# Tuning a helical minibinder against a DNA methyltransferase domain

The starting design was a 73-residue minibinder that laid two helices across its target, the N6 adenine-specific DNA methyltransferase N-terminal domain-containing protein. All structures and binding changes here were computed, not measured.

Target sequence: MNHQALSSFIWSVADLLRGDYKQSEYGRVILPFTVLRRLDCVLESTKPAVLAEFEAKSRMGLNPEPFLLRVVGDTKFYNTSPLDLVKLLGDQDHIRQNLYAYIQAFSPAARDIFERFDFYTQVERLAKANLLYLWTTPRWGSSSRN

Starting design: SESAKEIFKALVKTGDYVFKELDRMIEEGKKKHPDDDDDDKEEDKKELKETKEIFQDIIAMLKDYSEEEEDDE

Computed backbone of the complex, before any changes:
Amino acid sequence: MNHQALSSFIWSVADLLRGDYKQSEYGRVILPFTVLRRLDCVLESTKPAVLAEFEAKSRMGLNPEPFLLRVVGDTKFYNTSPLDLVKLLGDQDHIRQNLYAYIQAFSPAARDIFERFDFYTQVERLAKANLLYLWTTPRWGSSSRN
Amino acid sequence: SESAKEIFKALVKTGDYVFKELDRMIEEGKKKHPDDDDDDKEEDKKELKETKEIFQDIIAMLKDYSEEEEDDE
Repeated sequence: MNHQALSSFIWSVADLLRGDYKQSEYGRVILPFTVLRRLDCVLESTKPAVLAEFEAKSRMGLNPEPFLLRVVGDTKFYNTSPLDLVKLLGDQDHIRQNLYAYIQAFSPAARDIFERFDFYTQVERLAKANLLYLWTTPRWGSSSRN
Repeated sequence: SESAKEIFKALVKTGDYVFKELDRMIEEGKKKHPDDDDDDKEEDKKELKETKEIFQDIIAMLKDYSEEEEDDE
């Protein structure tokens, strides 16, 4: 992990949030997005198998969740979205819709993380302030290069 | 692929780093204006503590979820 790049990014985001957020509130925004990016990265290796199984069992009219847990095994988490986080944020006209769908595509335990963060409230607040673009920048992506 | 335990450890590390930087921001604000906005700075600390508690609750939930492999040290 490149700590210098992540630190620089956190401080630049804080500067942009200052007009709409109190300093103590930055964690409620920055932390869920950082966790989301980390989860997207760590689940990348199992995503192709997850998508294949999800489609197969859904076509059969079955509940895919038990089968998906078997597919991922010891990982115990999955995401069934065909988009990765980079692609969904690059579709700037639909960031809000795509992000909501992406979170709902997580296995239940991972989805609970974002419910506990009250993530959807923060996404709407960022959208109202025209700040959702912060998460489309290369700086946020660079924090995941290591 | 990574196990749930390794994913949990990665999230803890990420969160700890974020909170370290946020604590740093509050402390730098105090040094610049030590006698101004004491109520605002106390509120900042309280709200950051609440966010830390939310994250700690999440970590506890993930630890319980991943615990099948904790005893294999």

The binder's first helix ran from the target's Val42 past Arg38 and Leu31 to Trp11. Its second returned from the target's Ser24 across Phe117, Ile113 and Phe77, and both ends of the binder lay near the target's Asp74–Phe77 loop. Each step made one substitution in the incumbent, the best design up to that point.

## Isoleucine 58 to leucine

The first step evaluated isoleucine 58 to leucine, and this binder was predicted to bind far more weakly than the starting design. Both side chains, in the second helix, met the target's Ile113, Arg116 and Phe117. Elsewhere, the binder's Ile7, Met61 and Tyr65 lost contacts with the target's Phe77, Asp112 and Lys76, respectively. Leucine branches farther from the backbone, so its shape may have altered how the helices settled. Ile58 stayed.

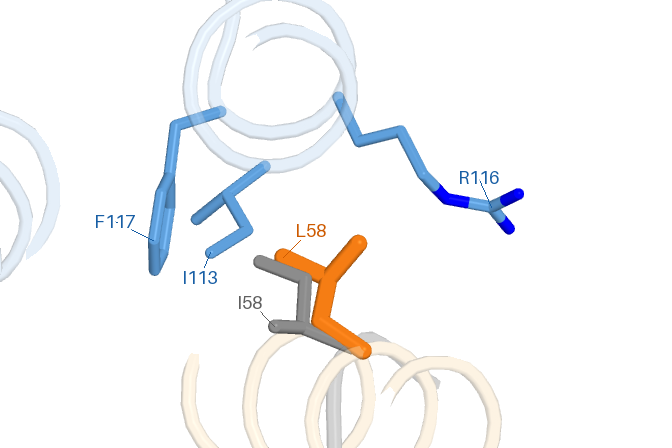
Isoleucine 58 to leucine beside the target's Ile113, Arg116 and Phe117, with the old side chain gray, the new one orange and target residues blue. These views use one predicted model apiece and draw its polar contacts as dashes; a bond that most other predictions lack is treated as absent in the text.

## Glutamate 68 to arginine

Next came glutamate 68 to arginine, which helped predicted binding. In the binder's tail, glutamate had only grazed the target's Lys76, whereas Arg68 hydrogen-bonded to it through the backbone. The binder's Glu69 also no longer sat near the like-charged target Asp74. The gain may therefore have come from a better-placed, less acidic tail. Arg68 was carried forward.

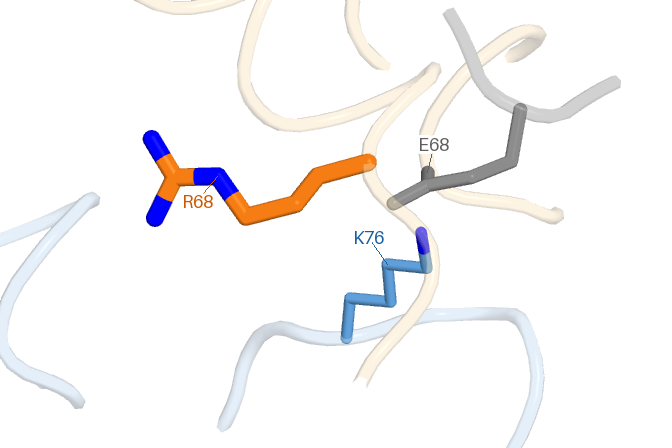
Glutamate 68 to arginine near the target's Lys76, with the old binder overlaid on the new pose.

## Serine 3 to leucine

Serine 3 to leucine appeared to impair modelled binding. Just before the first helix, serine had rested against the target's Asp74, while leucine met Thr75. Despite some new contacts, backbone hydrogen bonds from the binder's Glu2 to target Thr75 and its Ala4 to target Asp74 disappeared. The bulkier residue probably shifted this segment along the target loop, and Ser3 was retained.

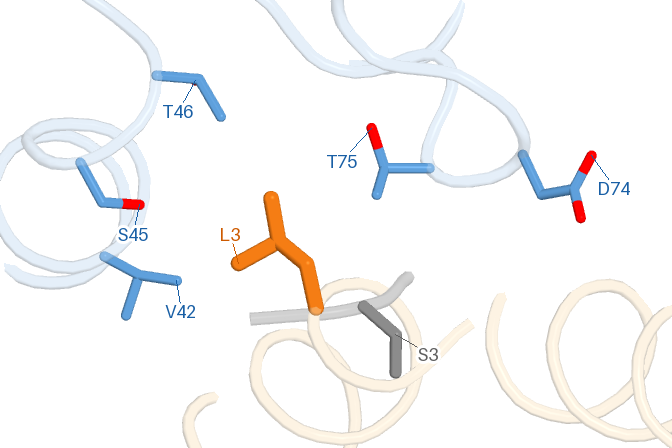
Serine 3 to leucine with the target's Val42, Asp74 and Thr75.

## Alanine 4 to isoleucine

Introduced into the incumbent, alanine 4 to isoleucine produced a loss in predicted binding. At the start of the first helix, both residues touched the target's Lys76 and Phe77 and bonded backbone to backbone with Asp74, but isoleucine lost the equivalent bond to Thr75. The binder's Ile7 also left target Phe77. The site seemed too tight for a branched side chain, and Ala4 remained.

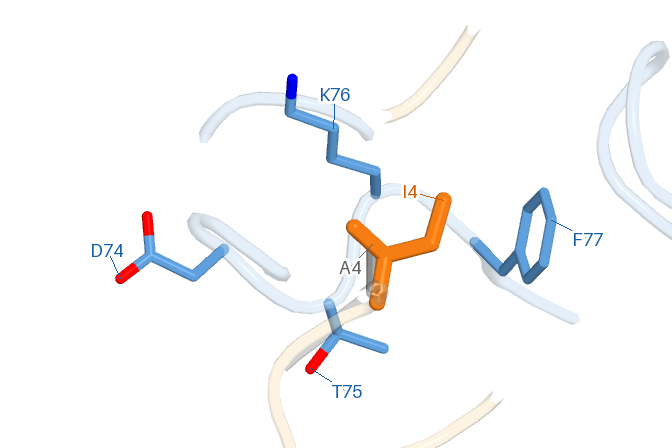
Alanine 4 to isoleucine against the target's Asp74, Thr75, Lys76 and Phe77.

## Glutamate 47 to aspartate

No effect on affinity was expected from glutamate 47 to aspartate. This second-helix residue kept its hydrogen bond to the target's Ser24 and added salt bridges to Lys22 and Arg28. Exposed ion pairs compete with water, which may explain why they brought no benefit. The incumbent stood.

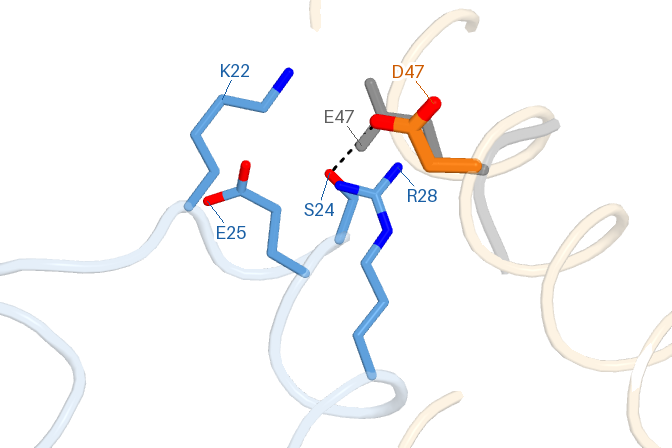
Glutamate 47 to aspartate near the target's Lys22, Ser24 and Arg28.

## Glutamate 2 to aspartate

Per the model, binding after glutamate 2 to aspartate moved neither up nor down. The shorter side chain lost touch with the target's Val42, but the backbone hydrogen bond to Thr75 survived, suggesting that the side-chain contact was dispensable. Glu2 stayed.

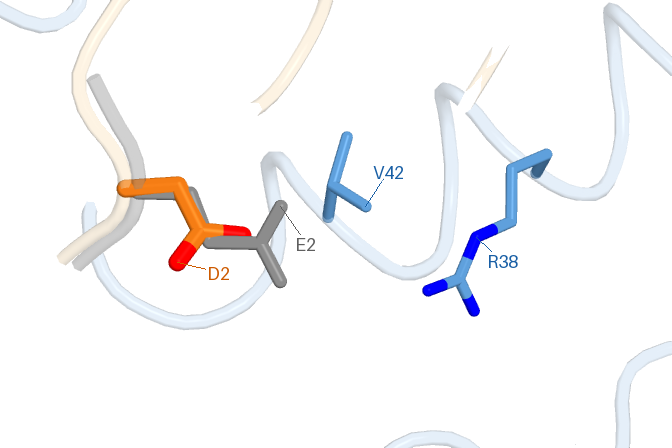
Glutamate 2 to aspartate with the target's Arg38 and Val42.

## Threonine 14 to aspartate

This step evaluated threonine 14 to aspartate, and the binder was predicted to bind more strongly than the incumbent. Midway along the first helix, aspartate preserved threonine's contact with the target's Thr34 and added a salt bridge to Arg38. The binder's Ala10 and Val18 also gained contacts with target Arg38 and Ile30, respectively. Pairing with an arginine at the edge of a nonpolar patch plausibly drove the gain. Asp14 joined Arg68 in the incumbent.

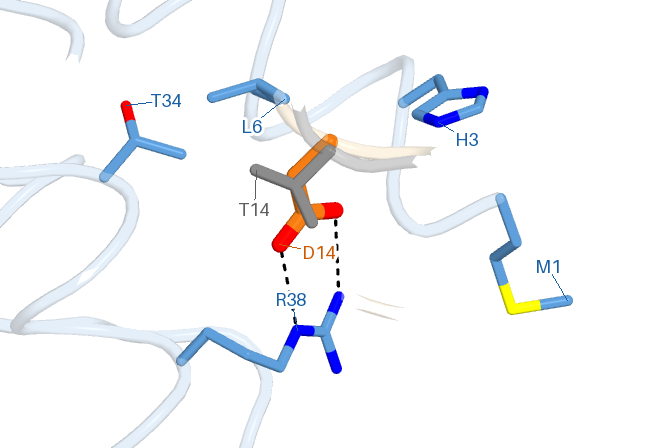
Threonine 14 to aspartate beside the target's Thr34 and Arg38.

## Leucine 62 to phenylalanine

Then came leucine 62 to phenylalanine, which badly hurt predicted binding. Late in the second helix, leucine had nestled against the target's Phe77 and Ile113, and the ring reached Leu39 as well. However, the binder's Glu2 lost target Val42 and Thr75, and its Ser3 lost target Asp74. The extra bulk may have pried the binder's N-terminus away. Leu62 was kept.

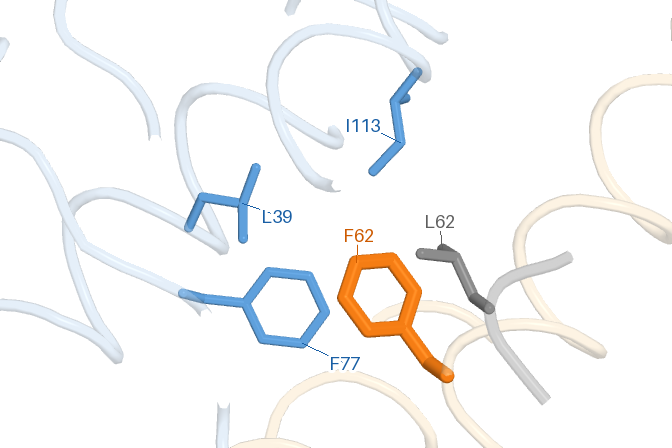
Leucine 62 to phenylalanine among the target's Leu39, Phe77 and Ile113.

## Glutamate 73 to asparagine

Glutamate 73 to asparagine appeared to have no effect on computed binding. The binder's last residue had merely brushed the target's Arg70, and asparagine found no lasting partner, so there was probably little to lose. The substitution was not adopted.

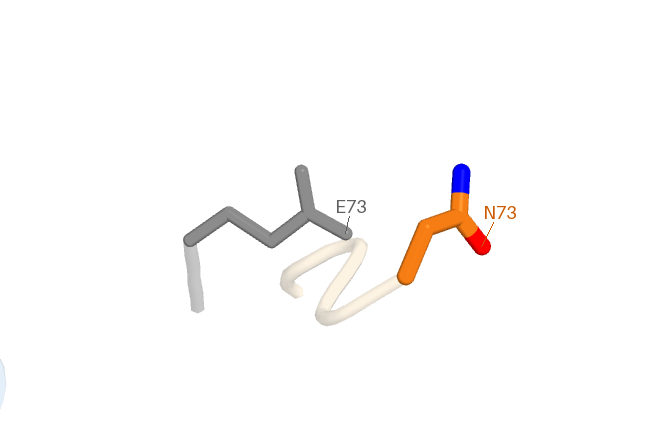
Glutamate 73 to asparagine, with the old binder overlaid on the new pose and no target residue close enough to draw.

## Lysine 13 to leucine

Introduced into the incumbent, lysine 13 to leucine produced no net change in predicted binding. Neither residue engaged the target consistently from this first-helix position, so the new nonpolar surface apparently had nothing to cover. Lys13 remained.

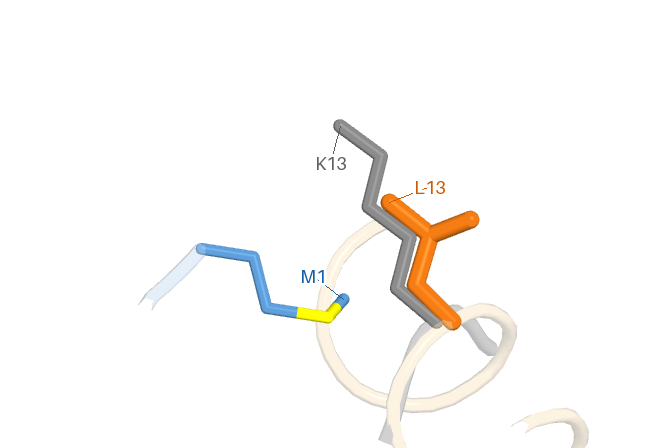
Lysine 13 to leucine near the target's Met1.

## Serine 1 to glutamine

The expected effect of serine 1 to glutamine on affinity was negligible. Serine had skimmed the target's Ser45, Thr46 and Thr75, while glutamine settled against Thr46. A contact at a free chain end probably counted for little, and Ser1 stayed.

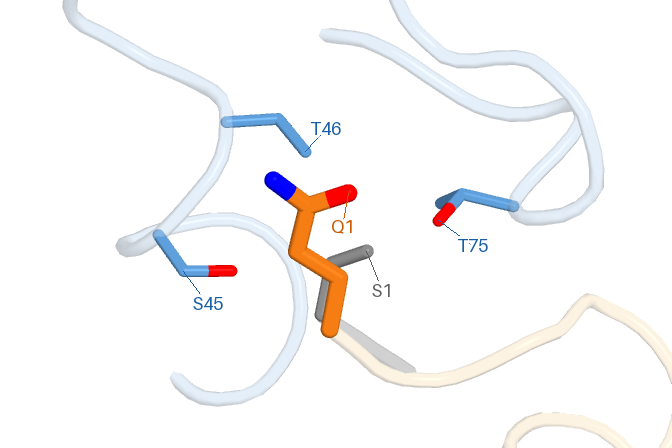
Serine 1 to glutamine near the target's Ser45, Thr46 and Thr75.

## Tyrosine 17 to threonine

Per the model, binding held level after tyrosine 17 to threonine. The ring had stretched from the first helix across the target's His3, Leu6, Ser7 and Ile10. Threonine reached only His3 and Leu6 but hydrogen-bonded to His3, perhaps offsetting the lost surface. The incumbent kept Tyr17.

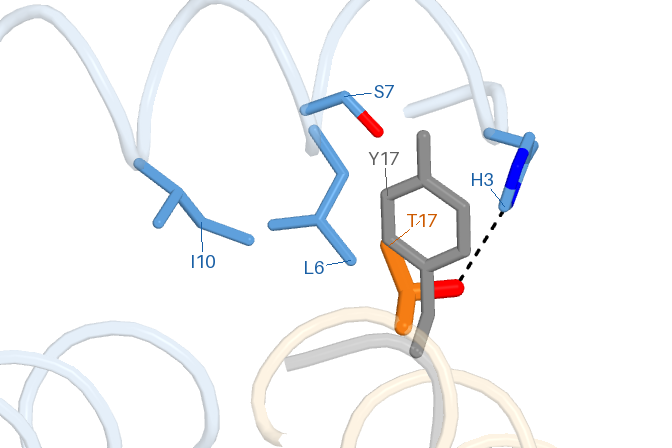
Tyrosine 17 to threonine with the target's His3, Leu6, Ser7 and Ile10.

## Methionine 25 to leucine

Methionine 25 to leucine was evaluated next and was predicted to bind about as strongly as the incumbent. Late in the first helix, leucine still met the target's Trp11 and Ala14, gave up Ile10 and Tyr26, and gained a backbone hydrogen bond to Gln23. Either nonpolar residue seemed adequate, and Met25 was retained.

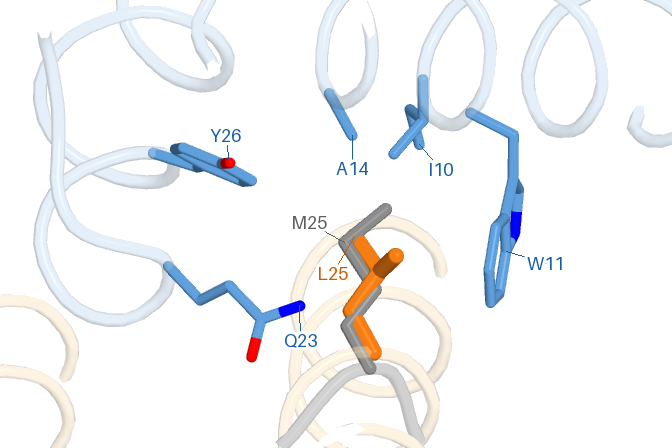
Methionine 25 to leucine among the target's Ile10, Trp11, Ala14, Gln23 and Tyr26.

## Glutamate 21 to aspartate

Glutamate 21 to aspartate, in the same helix, didn't change predicted binding. Aspartate kept the hydrogen bond to the target's Trp11 and traded contact with Ile10 for a bond to Ser7, while the binder's Tyr17 lost much of its footing. These changes may have cancelled out. Glu21 stayed.

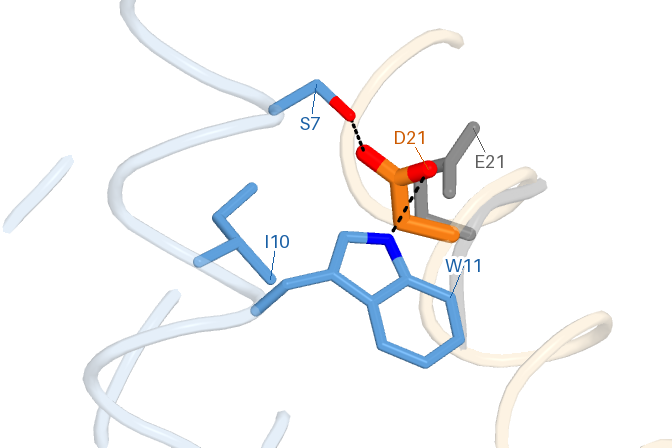
Glutamate 21 to aspartate beside the target's Ser7, Ile10 and Trp11.

## Isoleucine 54 to valine

Isoleucine 54 to valine appeared to leave modelled binding unchanged. Both second-helix side chains touched the target's Phe117, so isoleucine's extra carbon was apparently unnecessary. The incumbent stood.

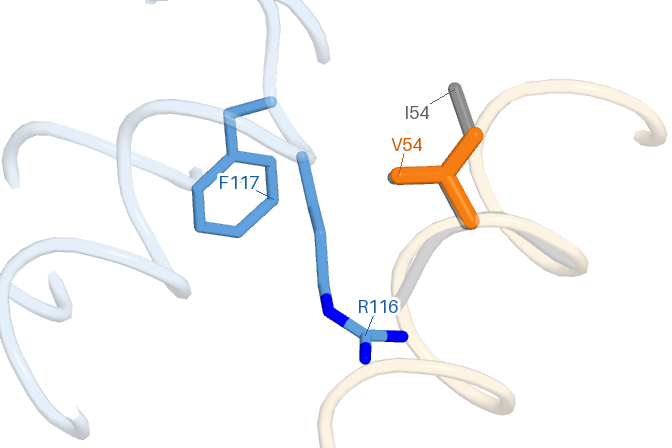
Isoleucine 54 to valine near the target's Arg116 and Phe117.

## Glutamate 2 to tyrosine

Placed in the incumbent, glutamate 2 to tyrosine produced no net shift in predicted binding. Tyrosine preserved both the contact with the target's Val42 and the backbone bond to Thr75. Together with the aspartate result, this suggested that side-chain identity mattered little here. Glu2 again remained.

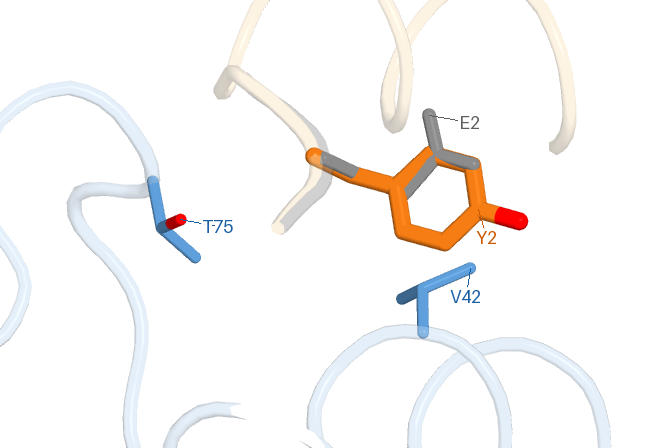
Glutamate 2 to tyrosine with the target's Val42 and Thr75.

## Phenylalanine 55 to histidine

For phenylalanine 55 to histidine, no effect on affinity was expected. Phenylalanine had leaned from the second helix onto the target's Leu31 and Phe117, whereas histidine only grazed Leu31. The binder's Glu43 gained a salt bridge to target Lys22, but the contacts did not clearly explain the tolerance. Phe55 was kept.

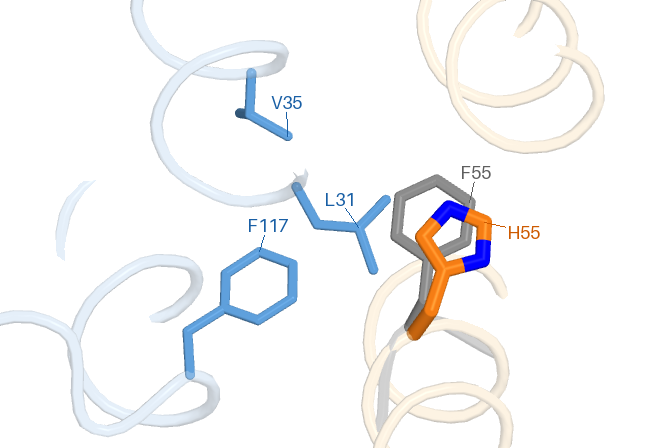
Phenylalanine 55 to histidine among the target's Leu31, Val35 and Phe117.

## Aspartate 44 to tyrosine

Per the model, aspartate 44 to tyrosine moved binding in neither direction. Both residues touched the target's Ser24 from early in the second helix. The binder's Glu47 lost its bonds to target Lys22 and Ser24, hinting again that this polar edge contributed little. Asp44 stayed.

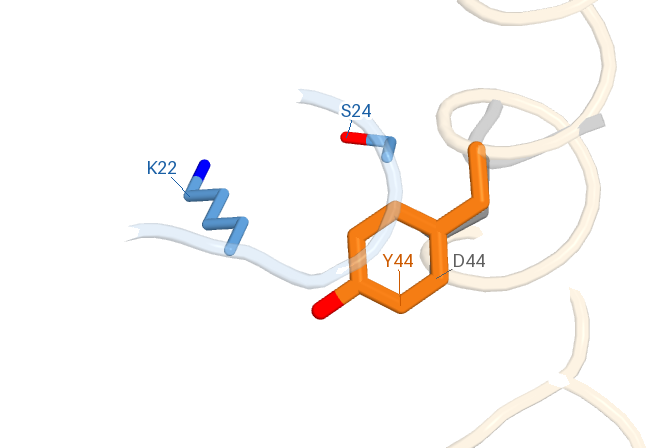
Aspartate 44 to tyrosine near the target's Lys22 and Ser24.

## The final design

The best design carried two substitutions, glutamate 68 to arginine and threonine 14 to aspartate. It was predicted to bind far better than the starting design, with a confidently modelled interface.

Final design: SESAKEIFKALVKDGDYVFKELDRMIEEGKKKHPDDDDDDKEEDKKELKETKEIFQDIIAMLKDYSEREEDDE

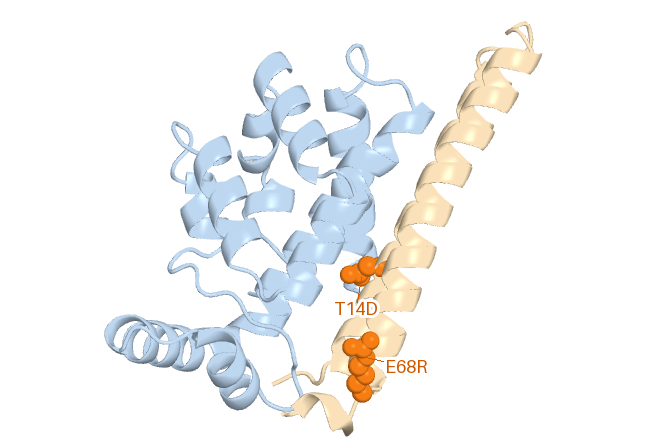
The final complex, with the target pale blue, the binder pale orange and the side chains that differ from the start as orange spheres.

## What this target wants from a binder

The predictions favored a close aliphatic fit against the target's Phe77, Ile113 and Phe117, supplied by the binder's Ile58 and Leu62. They also favored small residues at binder positions 3 and 4, which let the backbone hydrogen-bond to the target's Asp74 and Thr75. The modelled gains came from aspartate at binder position 14, facing target Arg38, and arginine in place of glutamate at 68, beside target Lys76.

The binder's terminal residues and positions 2, 13, 17, 21, 25, 44, 47, 54 and 55 tolerated the substitutions tried, without predicted benefit. The changes to avoid were added bulk at 3, 4 or 62 and the shift in branching at 58, which all lowered predicted binding even where the new side chain kept or extended its contacts.